User: Which surface does this 82-residue minibinder cover on its target, the LPS-assembly lipoprotein LptE from a Gammaproteobacteria bacterium?

Target: MSGVLRTGLLLAVSLCAACGFHLRGDVALPDWLERVQVESEARYGEVAEELRRALRAAGAAVVEHPEGAQAVIRIEGEQSRRRILSVGSDGRPSEYELIYSLSYSVQDPAGGPRARPRSVTERRAYTFDEAEVLGKSTERDQLWRELRRLAVTAVLTRLRYSAAPRGGR

Starting binder: MSVFEMVLEEVKRVLGDIVYAEDGYIYIDDKLKLKVKEEGGKLFVTIYDKNGLALFYIENSAVNRISLESTAEIAKELYEEQ

Model: It covers an exposed strand edge, from target E78 to I84, that includes the arginines R81, R82 and R83. The binder's fifth strand pairs with this edge through backbone hydrogen bonds, while its neighboring loops and second helix touch the surrounding surface. All structures and effects here are judged by computer prediction, with nothing measured in a lab.

User: Each round builds on the running best, initially the starting binder. What does N64H do?

Model: Binder N64, in a loop, hydrogen bonds to target Y44 and the backbone of E76. The variant is predicted to bind far more weakly and has no reliable placement on the target. Histidine's larger ring may not fit where the small amide makes those bonds.

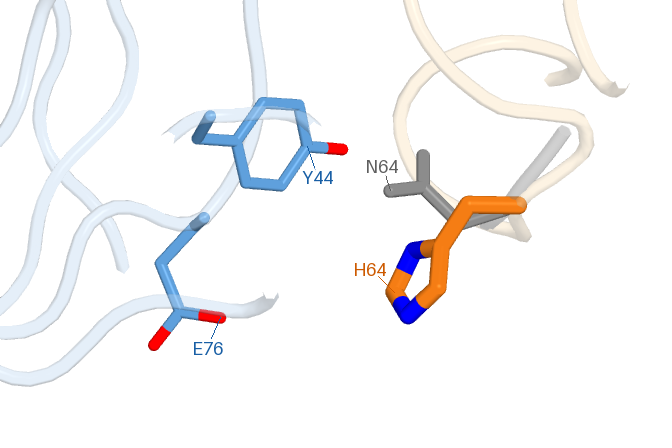
N64H is shown with target Y44 and E76, with the old side chain gray, the new one orange and target residues blue. Here and below, any dashes link polar atoms that lie close in one sampled model; some don't hold up in repeat predictions, and the text doesn't count them.

User: What about Y57Q/N60F?

Model: Both sit on the pairing strand. Binder Y57 bonds to the backbone of target R82 and rests against that residue, while N60 touches and hydrogen bonds to target Q79. The pair scores far below the start, with no dependable pose. Phenylalanine cannot make the side-chain bond to Q79, a plausible cause, though either change could be responsible.

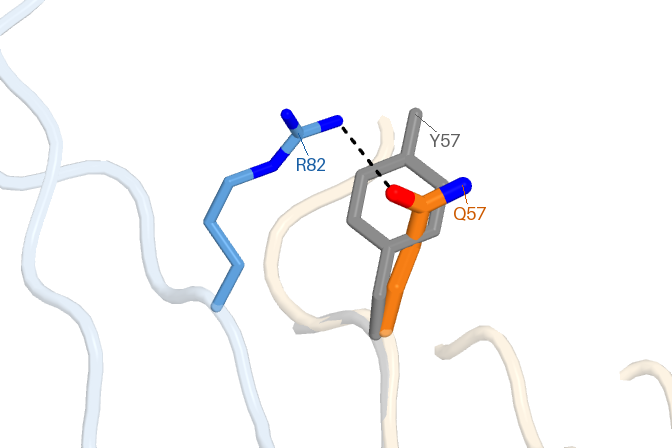
Y57Q is shown beside target R82.

User: And Y57T/N64K?

Model: This replaces the ring lying against target R82 and the amide bonded to target Y44 and E76. It is predicted to impair binding greatly, leaving the binder's position uncertain. Lysine may be too long to stand in for N64, but its effect is not isolated.

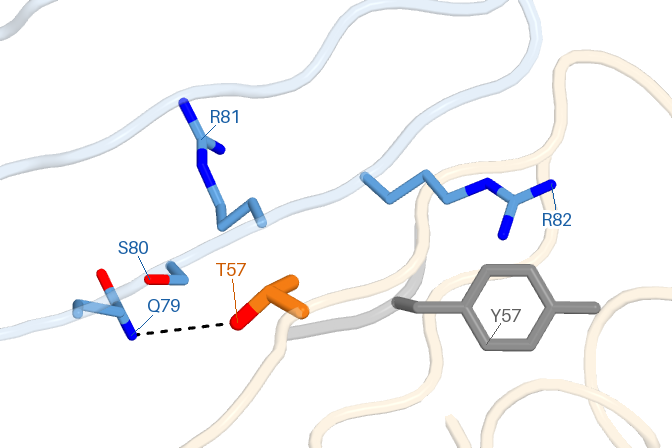
Y57T is shown with target Q79 through R82.

User: How does N60H fare?

Model: Binder N60 lies against target Q79 and hydrogen bonds to it. Histidine scores far below the start, and no trustworthy complex emerges. Since histidine can also hydrogen bond, the site probably depends on asparagine's size and geometry as well as its polarity.

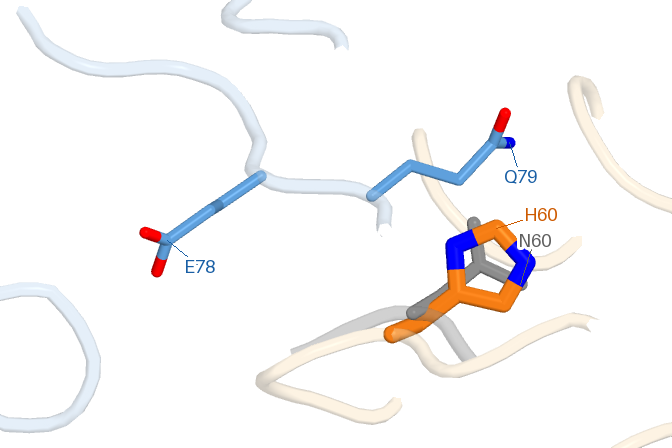
N60H is shown with target E78 and Q79.

User: What happens with A54Q/Y57R?

Model: Binder A54, in a loop, only grazes target I84, while Y57 pairs with and leans on target R82. The variant is predicted to bind much more weakly, without a settled pose. An arginine beside R82 could be repelled, although the glutamine may contribute too.

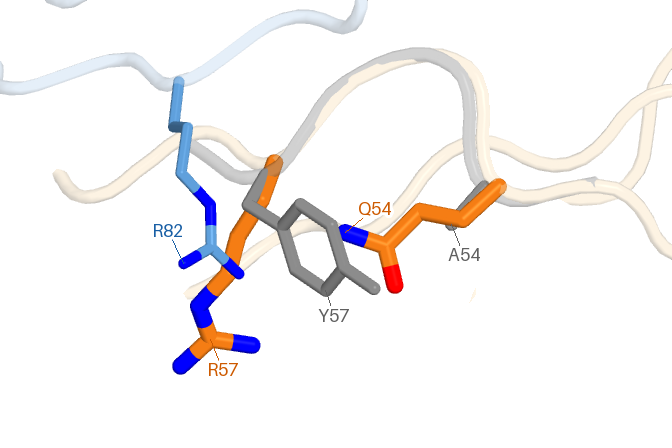
A54Q/Y57R is shown near target R82, with the variant laid onto the earlier design's pose.

User: And I58L/E59I?

Model: Binder I58 nestles against target Q79 and R81, and E59 shares a backbone bond with target S80. The pair scores far below the start and cannot be placed reliably. Leucine's different branching may spoil the fit at 58, but the two changes cannot be separated.

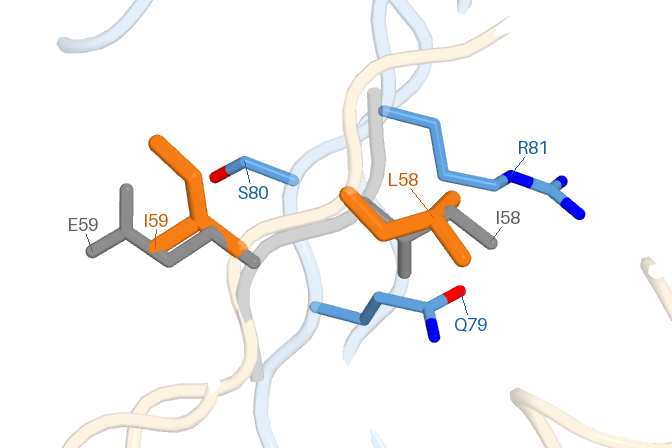
I58L/E59I is shown with target Q79, S80 and R81.

User: What does F44Y/E59M do?

Model: Binder F44, on the fourth strand, has no consistent target contact, and E59 offers only its backbone bond to target S80. The pair is predicted to improve binding and becomes the running best. M59 keeps that bond and adds packing against S80, while the binder's new Y44 still makes no steady contact. The packing or the removal of a charge may help, though an indirect effect of tyrosine remains possible.

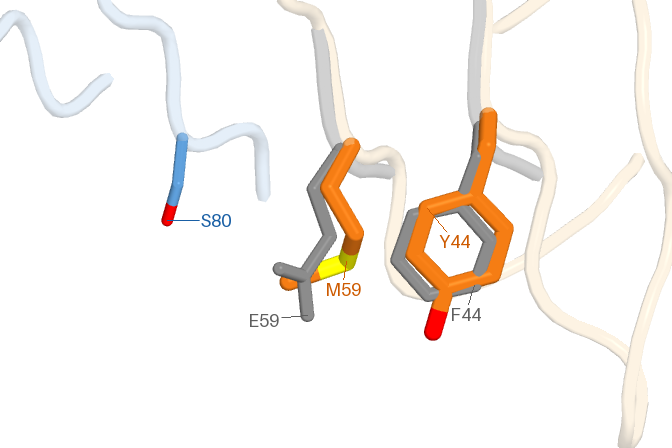
F44Y/E59M is shown with target S80.

User: How about I58A/M59L?

Model: Binder I58 rests on target Q79 and R81, and M59 pairs with and touches target S80. This scores far below the running best, with no clear docking position. Alanine probably removes useful bulk at 58, though leucine at 59 may share the blame.

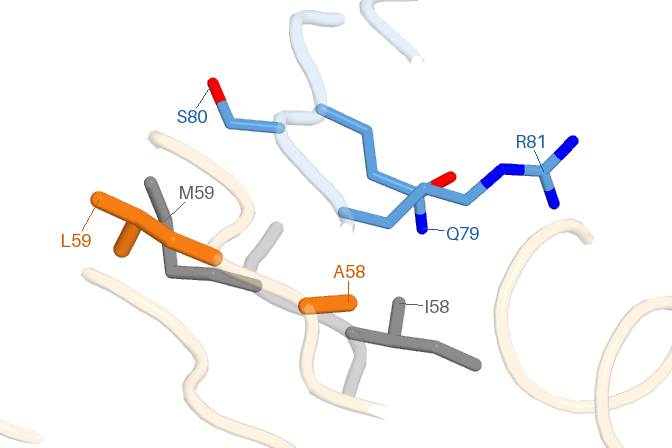
I58A/M59L is shown with target Q79, S80 and R81.

User: And Y57N/A62Y?

Model: In the running best, binder Y57 makes just its backbone bond with target R82, and loop residue A62 touches target R43 and Y44. The variant is predicted to bind more tightly, and both changes carry forward. N57 keeps the backbone bond, while Y62 hydrogen bonds to target S40 and lies against E41, E76 and G77. Binder S61 and N64 lose their contacts with target Y44. The ring's wider reach plausibly outweighs those losses, but N57 may also contribute.

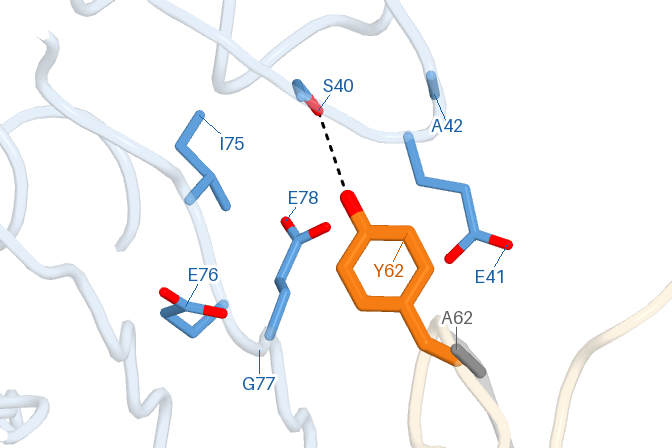
A62Y is shown with target S40 through A42 and I75 through E78.

User: What comes of S70T?

Model: Binder S70, on the second helix, hydrogen bonds to target Q79. Threonine is predicted to impair binding severely. The binder adopts a different pose, with T70 touching target V87 and P93 and bonding to the backbone of G91. The extra methyl group may be hard to accommodate beside Q79.

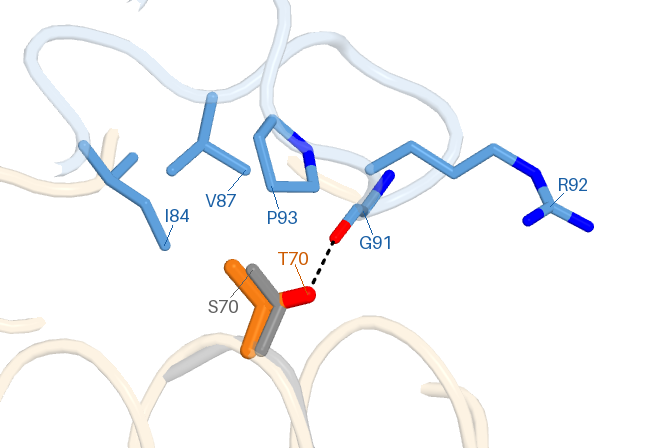
S70T is shown near target V87, G91 and P93, with the earlier binder laid onto the variant's pose.

User: What about N57H/I58N?

Model: Binder N57 pairs with the backbone of target R82, and I58 sits against target Q79 and R81. The result scores far below the running best. H57 adds a hydrogen bond to R82, but N58 only brushes S80 and R81. The pose shifts, and despite new contacts in the adjoining loop, binder N60 loses target Q79 and S61 loses its backbone bond to target E78. Losing the hydrophobic side chain at 58 may loosen the pairing.

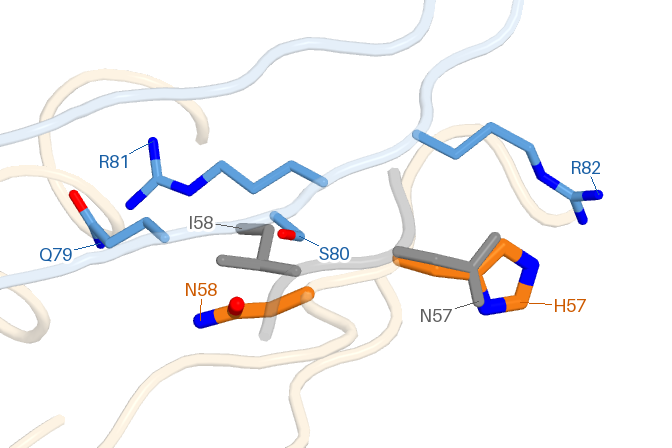
N57H/I58N is shown with target Q79 through R82.

User: And N57E/M59E?

Model: Binder N57 and M59 make backbone bonds with target R82 and S80. The variant is predicted to bind far more weakly. Both bonds persist, and E57 even gains a salt bridge with R82, so the contacts do not explain the result.

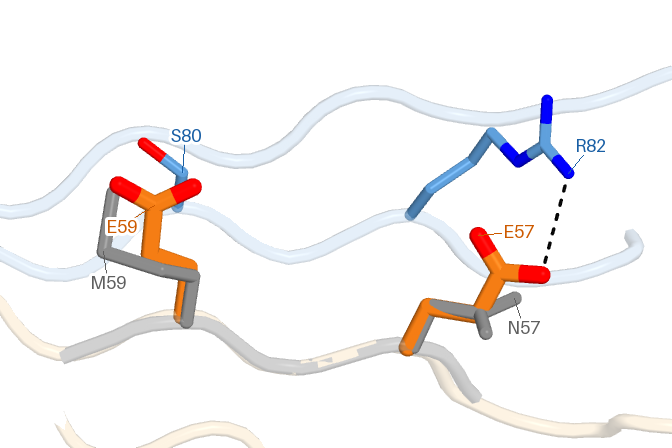
N57E/M59E is shown with target S80 and R82.

User: How does N57E/Y62R fare?

Model: Binder N57 pairs with target R82, while Y62 bonds to target S40 and covers E41, E76 and G77. It scores far below the running best, with no credible pose. Arginine might seem suited to those glutamates, but it may be a poor substitute for the ring. E57, shared with the previous round, could equally be the cause.

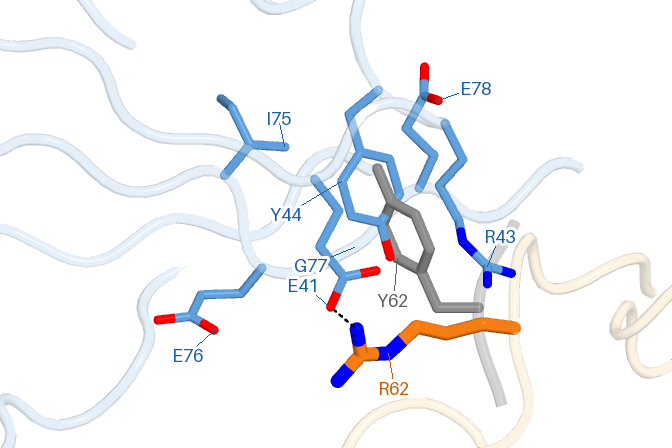
Y62R is shown with target E41, R43, Y44 and I75 through E78.

User: What does F56D do?

Model: Binder F56, on the pairing strand, lies against target R81 and R83. Aspartate is predicted to improve binding and joins the running best. It forms a salt bridge with R81 and still touches R83, although binder E81 loses its salt bridge to target R83 and binder N60 no longer packs against target Q79. A negative charge likely complements these arginines better than a neutral ring.

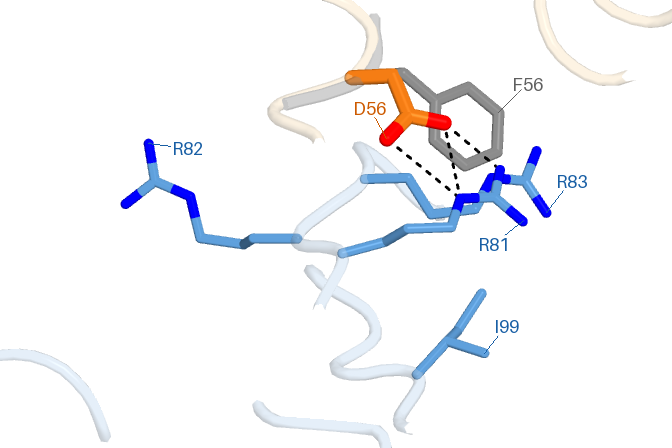
F56D is shown with target R81, R82, R83 and I99.

User: And N57S/M59D?

Model: Binder N57 and M59 hold target R82 and S80 through the backbone. The pair is predicted to impair binding greatly. Both bonds remain, and binder S61 merely trades a hydrogen bond to target E78 for one to that residue's backbone. The contacts offer little explanation, though an acid at 59 may be unfavorable.

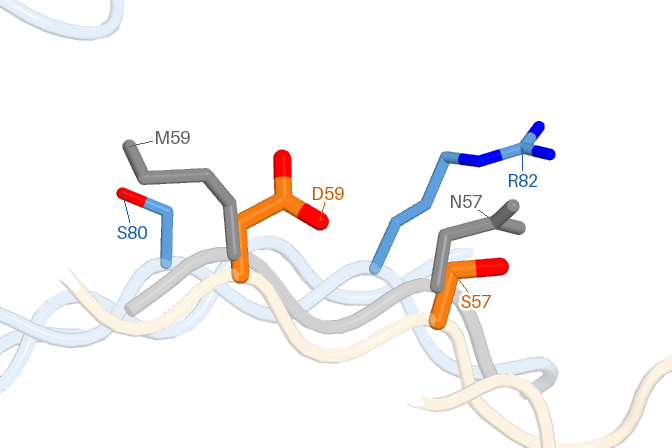
N57S/M59D is shown with target S80 and R82.

User: What happens with L55G/N57G?

Model: Binder L55 and N57 form backbone bonds with target I84 and R82. The variant scores far below the running best, and its placement is unresolved. Glycine can make the same bonds, but two of them probably leave the strand too flexible to pair well.

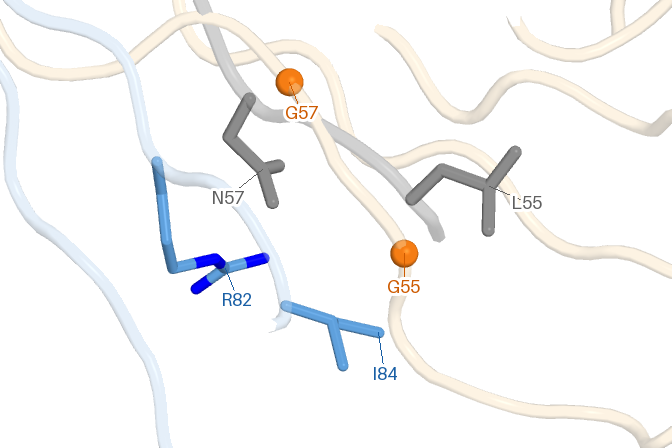
L55G/N57G is shown with target R82 and I84.

User: How about D56W/I66K?

Model: Binder D56 forms a salt bridge with target R81 and touches R83, while I66, on the second helix, sits against target E76, S103 and P117. The variant is predicted to bind much more weakly. W56 spreads over target R81 through R83 and I99 without the salt bridge, and K66 hardly reaches S103 and P117. Binder M59 and N60 regain some packing, but N64 loses its bond to target E76. Losing the charge pairing, the helix packing or both could account for the drop.

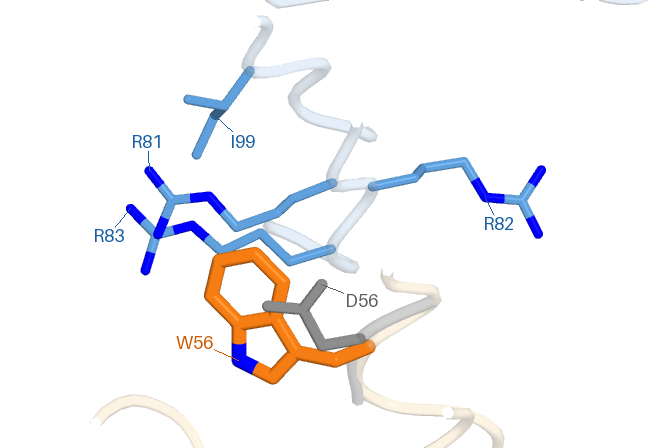
D56W is shown with target R81, R82, R83 and I99.

User: And M59S?

Model: Binder M59 makes a backbone bond with target S80. Serine scores about level with the running best, so methionine stays. The backbone bond survives, binder S61 shifts a hydrogen bond to the backbone of target E78, and Y62 loses its bond to target S40. This suggests that methionine's bulk is dispensable here, and that any earlier benefit at 59 may owe more to removing glutamate.

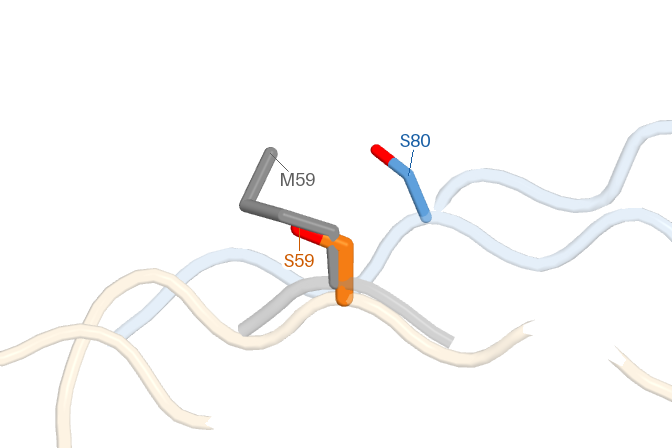
M59S is shown beside target S80.

User: Which design is best overall?

Model: The binder carrying F44Y/F56D/Y57N/E59M/A62Y is predicted to bind far more tightly than the start, with a confidently modelled interface.

Final binder: MSVFEMVLEEVKRVLGDIVYAEDGYIYIDDKLKLKVKEEGGKLYVTIYDKNGLALDNIMNSYVNRISLESTAEIAKELYEEQ

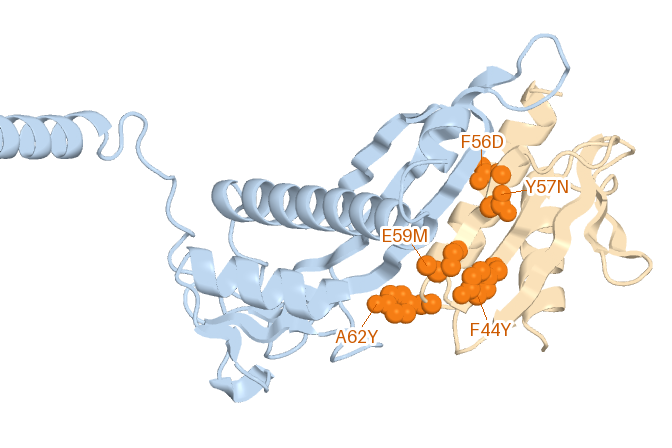
The whole final complex is shown with the target pale blue, the binder pale orange and side chains that differ from the start as orange spheres.

User: What does this target want from a binder?

Model: The predictions favor a firm strand pairing, with binder positions 55, 57, 59 and 61 making backbone bonds to target I84, R82, S80 and E78. Along it, they favor aspartate at 56 facing target R81, the only gain traced to a single change, and apparently isoleucine at 58 against target Q79 and R81. Position 59 accepts neutral methionine or serine. Asparagine serves at 57, though that position is never changed alone.

Around the strand, they favor small polar side chains: binder N60 and S70 for target Q79, and N64 for the backbone of target E76. Tyrosine at 62 appears to suit the patch around target E41 and I75 through G77, while binder L53, I66 and I74 supply hydrophobic packing.

They argue against enlarging binder positions 60, 64 or 70, even by a methyl group at 70. Less certainly, since the evidence comes from paired changes, they also disfavor glycines in the strand, acids at 59, replacing I58, and positive charges at 62 or 66.